Y69 of the target, a 4'-phosphopantetheinyl transferase domain-containing protein from Pedobacter, lay in a loop where several binder side chains gathered around its ring. Nearby were the aromatic W50 and Y57 and the basic R20, K26 and R67. Every structure and binding effect described here came from calculation, not from experiment.

Target sequence: MLGNDVVDLLLAKTQSNWRRKNYLAKVFTDAEQQEIWEAENPDLMVWLLWSMKEAAYKILNRSIEQRFYNPKAFACQISKLTNYSSKGLVCYDGKTFYSNSKIHNDCVHTIALSTQHPVKTIKSYFGLNQANYVELFNQNHQSFRLQKNNQGIPEMLNLCSKTKSVASISHHGKYLFITHL

Starting binder, a 64-residue minibinder: MLYIDELDEEDYPDVVRWMLPPSELPLEEGIRRVREAKRLAERAAREYGLSREEADAFFAAALR

The two are predicted to dock like this:
């Protein structure tokens, strides 16, 4: 299973005041709060950790029907961090999710997997956040069809092999990412 | 565990991003839906004596 999350860092700065009283304690573990305050760029660390939690939650949410708000319970551990990428783990209710993130000047994109996969098996498509993005994707990628299953969940149909794979769509501000296995 | 009775107005944008699927809805409309779902869950909790867990479930169901 696969989930993704993109954060437009400029927009996030205006939409959420993460420095407000009690926010960090509601959303982040004590260890995560320490990582935020120790980071060279605390704003980036907040949204990197948030994107890890969100990507993992999207995987879990597909297997259960009831949505819930408990980001703190998705405990993140970063194992590798560079100026341009990150690797880590997210733990929730005895389950482990494997995260990989790309860090750009104005956005963070995180992919979470319920099992380890070679990075080469994951396809990601970057685009602008537009209302007709499904139509544009399908016009530009004629070997694939991005669609929804009977439950309204995104999936990728490979038109050559006739196989379906899990897809995850995330958009925020200016940014859109479509990811599939 | 974070319950709906621990949420305030400044939290609502974060709840929108977490719980509502990607959509064309403006953030303000998402916030309005979170606020209304919370109001309904709190009213139901008082009227029917719901536990915190039951109020959370009601909130999630009301937030479509």
């Amino acid at each position: 299973m696969l989930g993704n999350d993109v954060v437009d860092l400029l927009l996030a700065k205006t939409q959420s005041n993460w420095r407000r009283k009690n926010y960090l304690a509601k959303v982040f573990t004590d260890a995560e709060q320490q990582e935020i305050w120790e980071a060279e760029n605390p704003d980036l660390m907040v949204w990197l950790l948030w994107s890890m939690k969100e990507a993992a939650y999207k995987i879990l949410n597909r297997s259960i029907e009831q949505r819930f708000y408990n980001p703190k319970a998705f405990a993140c551990q970063i194992s590798k961090l560079t100026n341009y990428s990150s690797k880590g783990l997210v733990c929730y209710d005895g389950k482990t999710f494997y995260s990989n993130s790309k860090i750009h000047n104005d956005c963070v994109h995180t992919i979470a997997l319920s099992t380890q996969h070679p990075v080469k098996t994951i396809k990601s498509y970057f685009g602008l956040n537009q209302a007709n993005y499904v139509e544009l994707f399908n016009q530009n990628h004629q070997s694939f069809r991005l669609q929804k299953n009977n439950q309204g969940i995104p999936e990728m149909l490979n038109l050559c092999s006739k196989t379906k794979s899990v897809a995850s769509i995330s958009h925020h501000g200016k940014y859109l990412f479509i990811t599939h296995l | 565990m974070l319950y709906i009775d621990e949420l305030d107005e400044e939290d609502y944008p974060d709840v929108v991003r977490w719980m509502l699927p990607p959509s064309e809805l403006p953030l303000e409309e998402g916030i309005r839906r979170v606020r209304e779902a919370k109001r309904l869950a709190e009213r139901a909790a008082r009227e029917y004596g719901l536990s915190r867990e039951e109020a959370d479930a009601f909130f999630a169901a009301a937030l479509r």

In the starting model, the binder's L2, L7, V15, W18 and M19 touched target Y69, while its D8, D11 and D14 paired with target K26 or R20. Each mutant was made from the best design so far and compared with it.

## Mutant 1: L7R and P21Y

Replacing two binder loop residues, L7R and P21Y, was predicted to weaken binding greatly. L7 had rested against target Y69, and P21 had only grazed target R67. The mutant could not be placed reliably on the target, so its contacts were unknown. An arginine might suit a nonpolar contact near basic residues poorly, but this mutant could not separate the two replacements. The starting design was kept.

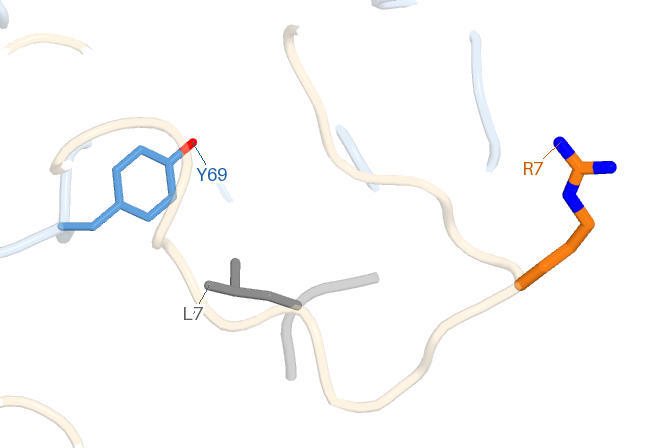
L7R near target Y69, with the mutant laid onto the earlier pose, the old side chain gray, the new one orange and the target blue. In every panel, a dashed line is a polar contact in that particular model; the discussion ignores those that don't recur across predictions.

## Mutant 2: R17K

R17K, in the binder's first helix, left predicted binding about the same and was not adopted. Arginine had formed a salt bridge with target D5, hydrogen-bonded to the backbone of V6 and touched W50 and H172. Lysine kept only the W50 contact, which suggested that the polar links added little.

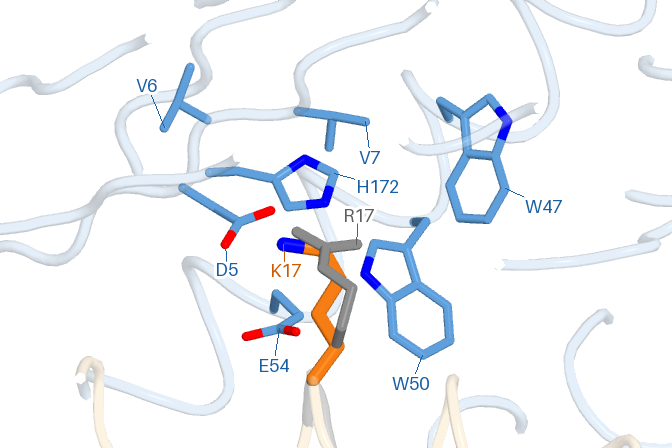
R17K with target D5, V6, W50 and H172.

## Mutant 3: D14E and W18F

The calculation had no real preference between the starting design and a mutant with D14E and W18F in the first helix. Glutamate preserved the aspartate's hydrogen bond to target S16, salt bridge with R20 and contact with W50, and also reached Y23. Phenylalanine occupied the tryptophan's pocket, lined by target W50, K53, E54, Y57, Y69, P71 and F74, but lacked the ring NH to bond with the backbone of F68. Both may have been tolerated, or their effects may have cancelled. Neither was kept.

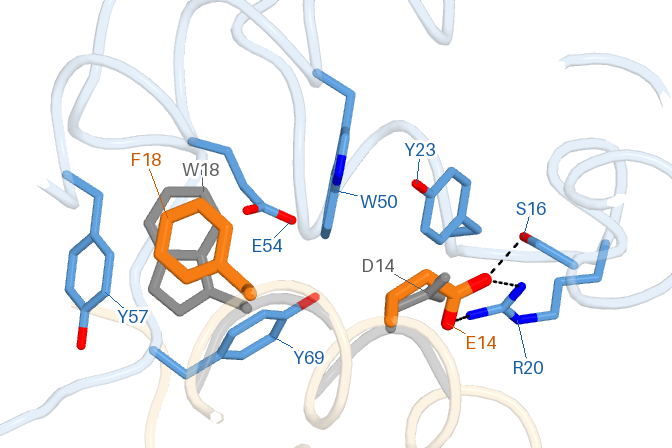
W18F and D14E with target S16, R20, Y23, W50, Y57 and Y69.

## Mutant 4: L2V and P22D

Together, the loop replacements L2V and P22D were predicted to improve binding. Valine retained the leucine's contacts with target K26 and Y69 and added a hydrogen bond between its backbone and that of Y69, while binder M1 settled against target N70. Aspartate traded the proline's contact with target H171 for a salt bridge with K58. Either a better seated N-terminus or the new charge pair could have been responsible. This mutant became the best design so far.

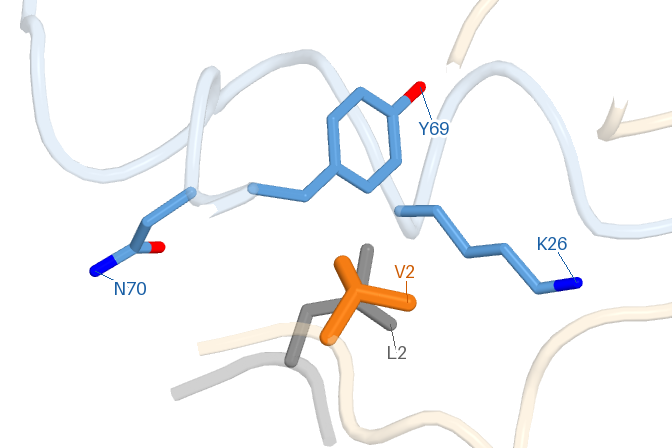
L2V with target K26, Y69 and N70.

## Mutant 5: E6G and L63E

E6G in the N-terminal loop, combined with L63E in the third helix, was strongly disfavored by the calculation. Glycine kept the backbone hydrogen bond to target K26, but position 63 lost its backbone bond to target R67 and made no lasting contact. Binder M1 also left target N70, and V2 no longer lay against K26. Glycine's flexibility may have loosened the N-terminus, although the blame could not be assigned to one replacement. Both were dropped.

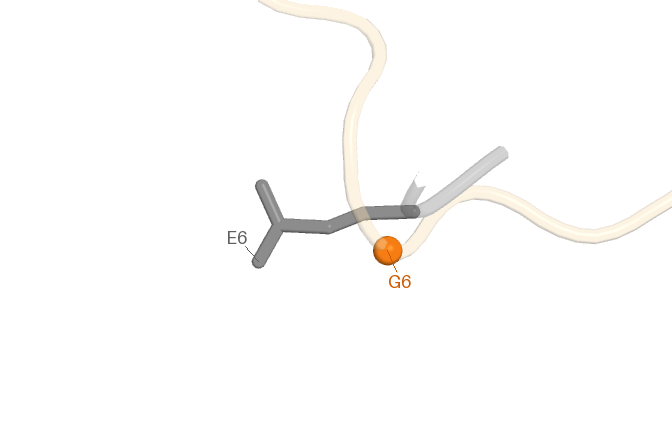
E6G, with no target residue close enough to be drawn.

## Mutant 6: E24P

Predicted binding hardly changed with E24P, in the loop after the binder's first helix. The glutamate had hydrogen-bonded to target H171, whereas proline had no persistent partner. That bond was apparently dispensable, but removing it brought no advantage, and E24 stayed.

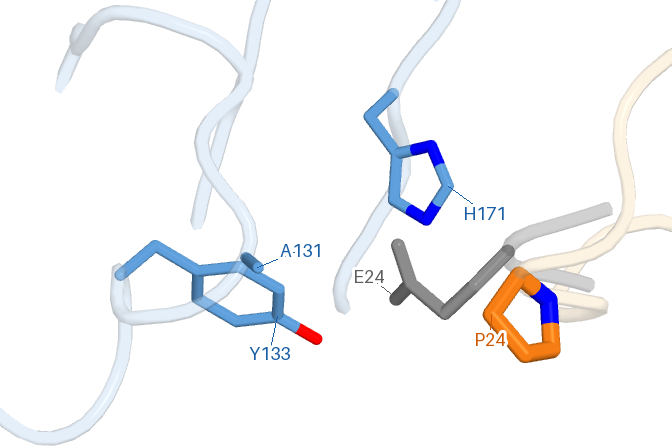
E24P with target A131, Y133 and H171.

## Mutant 7: D14Y

D14Y, in the first helix, was predicted to impair binding severely. Tyrosine still hydrogen-bonded to target S16 and lay against Y23, W47 and W50, but could not reproduce the aspartate's salt bridge with R20. Although binder E10 now paired with R20, the extra aromatic contact seemed a poor exchange for a compact acid. D14 was retained.

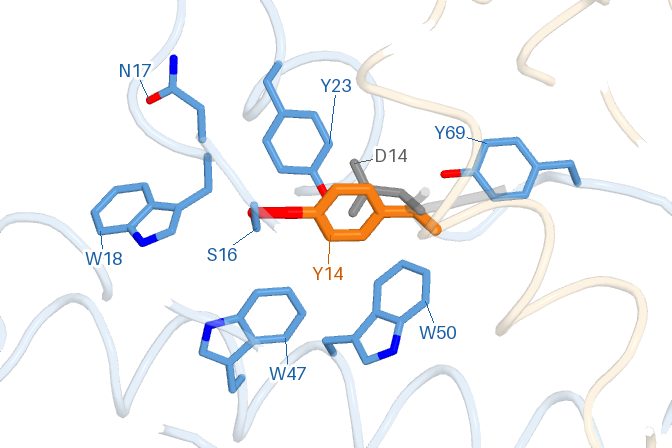
D14Y with target S16, Y23, W47 and W50.

## Mutant 8: M1F

The calculation disfavored M1F at the binder's N-terminus. Like methionine, phenylalanine touched target N70 and bonded to it through the backbone, and it also reached F68. However, binder A60 and L63 lost their backbone hydrogen bonds to target R67. The local contacts did not explain the result, and the replacement was discarded.

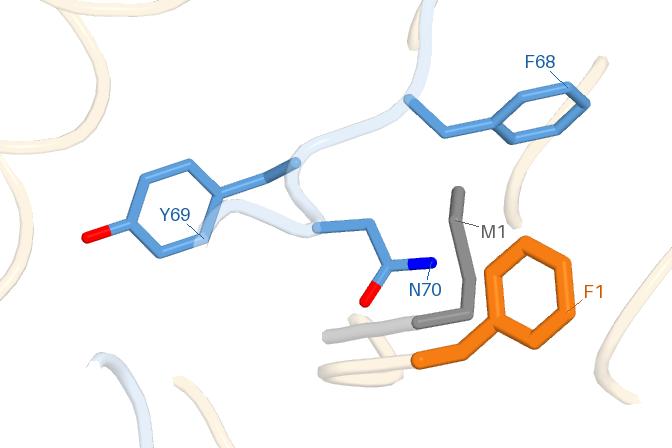
M1F with target F68, Y69 and N70.

## Mutant 9: K38R

K38R, in the second helix, had little effect on predicted binding. Neither side chain stayed in contact with the target, and the positive charge was conserved. A new hydrogen bond elsewhere, from binder R17 to target H172, brought no evident benefit. K38 remained.

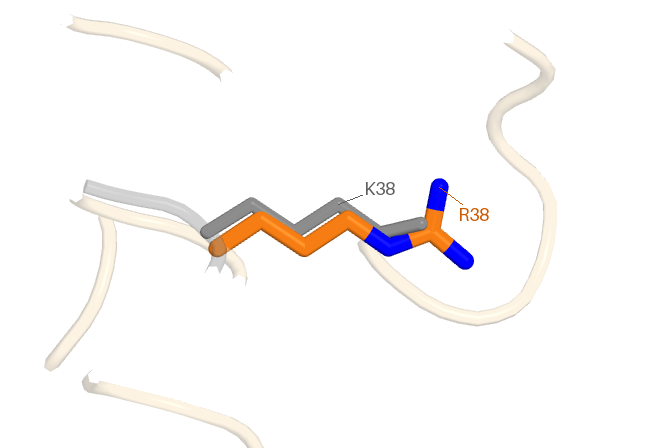
K38R, with no target residue near enough to be shown.

## Mutant 10: D14S

With D14S in the first helix, binding was predicted to weaken. Serine hydrogen-bonded to target Y23 and Y69, but gave up the aspartate's links to S16, R20 and W50. Both neutral replacements here, large and small, had now fared poorly, while the glutamate-containing mutant had held level. The charge facing R20 was therefore probably what mattered, and D14 stayed.

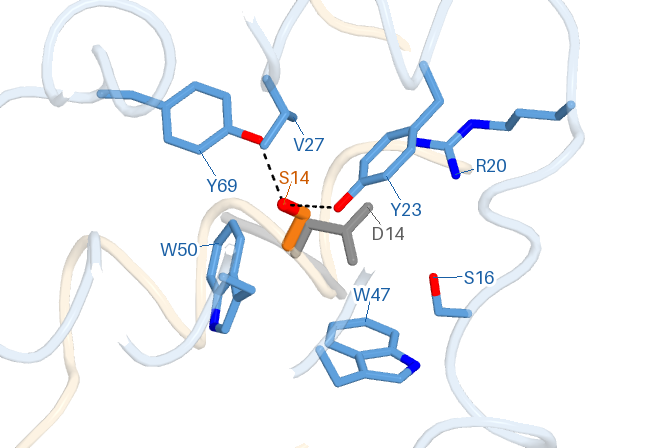
D14S with target S16, R20, Y23, W50 and Y69.

## Mutant 11: M19K

M19K, at the end of the first helix, was heavily disfavored by the calculation. Methionine had nestled against target R67, F68 and Y69. In the mutant the binder shifted, leaving lysine only brushing target D5, V6, E54, H171 and H172, and binder D14 lost touch with target W50. A positive charge was probably unwelcome on an aromatic surface beside an arginine. M19 was kept.

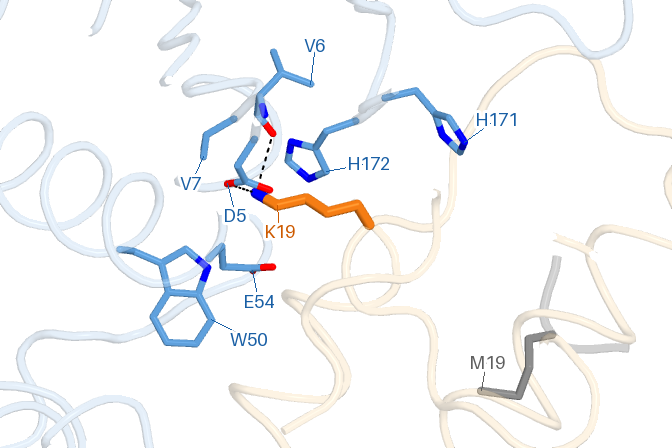
M19K with target D5, V6, E54, H171 and H172, the old binder laid onto the new pose.

## Mutant 12: P21Y

On its own, the loop replacement P21Y was predicted to strengthen binding. Proline had scarcely reached target E54, whereas tyrosine lay against Y57, K58, N61 and R67 and hydrogen-bonded to N61. The ring apparently filled an unused surface. Binder D22 switched its salt bridge from target K58 to R67, and E24 bonded to target Y133, while the backbone bonds from binder A60 and L63 to R67 disappeared.

This became the best design so far. It also cast suspicion on L7R in mutant 1, although that mutant had lacked L2V and P22D.

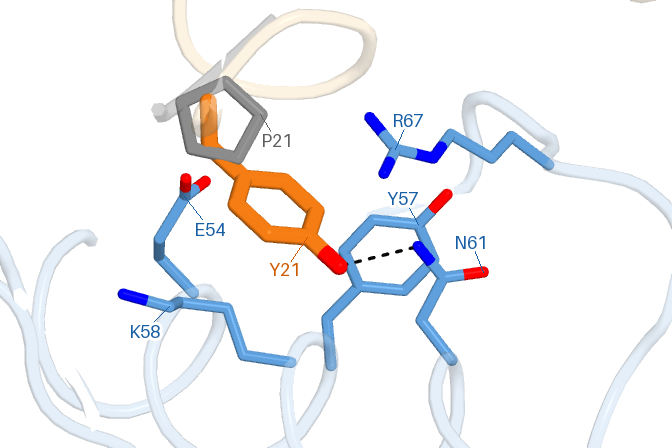
P21Y with target Y57, K58, N61 and R67.

## Mutant 13: D22L

D22L, in the same loop, was predicted to impair binding. Leucine touched target R67 and I153, but the aspartate's salt bridge with R67 was gone, as was the contact between binder Y21 and that arginine. The acid may have both complemented R67 and held it beside the ring. D22 was retained.

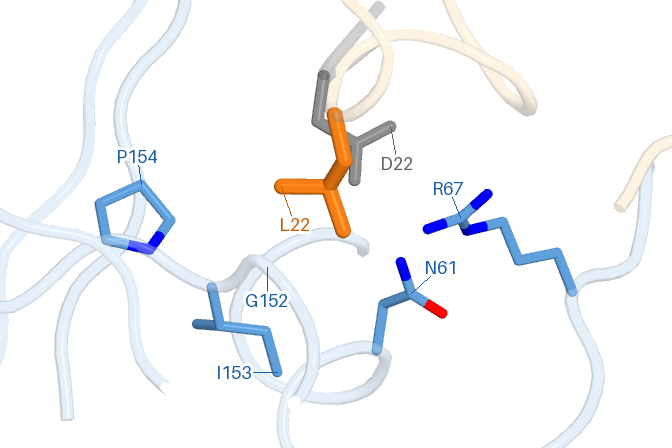
D22L with target N61, R67 and I153.

## Mutant 14: Y21L

A large loss of predicted binding followed the loop replacement Y21L. Leucine touched only target K58, abandoning Y57, N61 and R67, and binder D22 swung from R67 back to K58. Like proline, leucine seemed to lack the reach, flat face and hydroxyl that suited this patch. Y21 stayed.

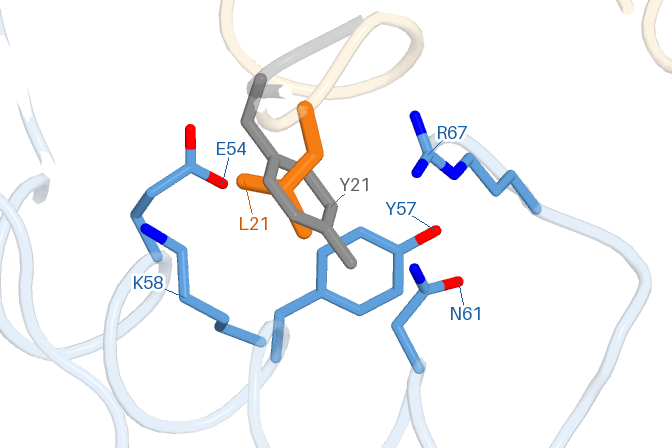
Y21L with target Y57, K58, N61 and R67.

## Mutant 15: D11E

D11E, in the first helix, was disfavored by the calculation. Glutamate kept the salt bridges with target R20 and K26 and pressed against both residues. Around it, however, binder D8 moved from K26 to R20, E10 lost its backbone bond to R20, and D14 lost its salt bridge with R20. The longer side chain probably upset the arrangement of neighbouring acids, and it was not adopted.

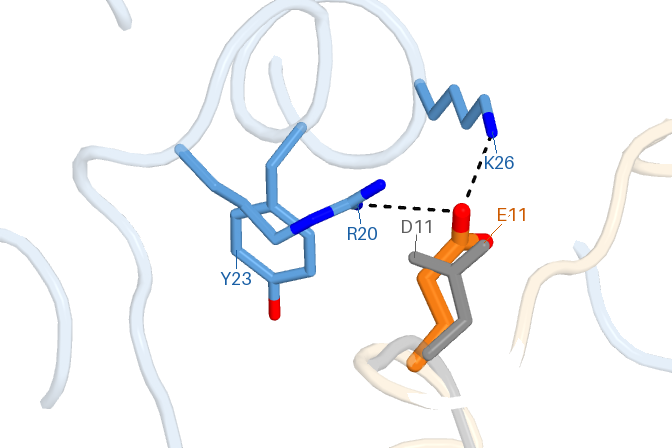
D11E with target R20, Y23 and K26.

## The resulting design

The best design overall was mutant 12, carrying L2V, P21Y and P22D. Its interface was modelled with confidence, and it was predicted to bind far better than the starting design.

Final sequence: MVYIDELDEEDYPDVVRWMLYDSELPLEEGIRRVREAKRLAERAAREYGLSREEADAFFAAALR

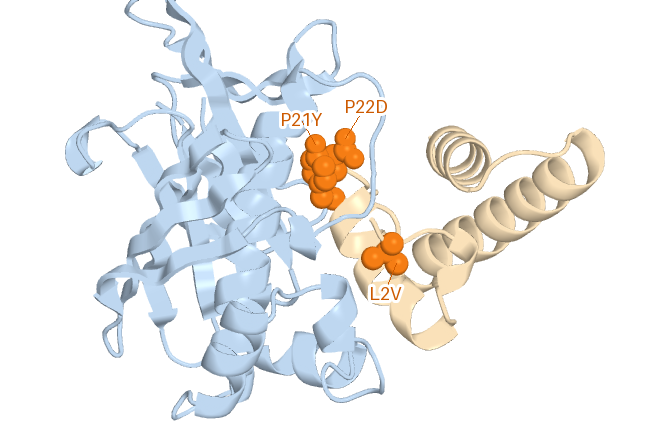
The whole final complex, with the target pale blue, the binder pale orange and the side chains that differ from the start as orange spheres.

## What the target wanted

The predictions favored nonpolar binder residues around target Y69, especially M19, alongside V2, L7 and V15. An aromatic ring at binder position 18 filled the pocket between target W50, Y57 and Y69 in the models, and tyrosine at position 21 was preferred for the surface around target N61. Acids were favored at binder position 14, facing target R20, and position 22, facing R67, with the shorter aspartate preferred at position 11 between R20 and K26. Binder positions 17, 24 and 38 tolerated the replacements tried.

The predictions argued against lysine at binder position 19, neutral residues at 14, leucine at 21 or 22, glutamate at 11 and phenylalanine at 1. L7R, E6G and L63E remained suspect, but none had been tested alone.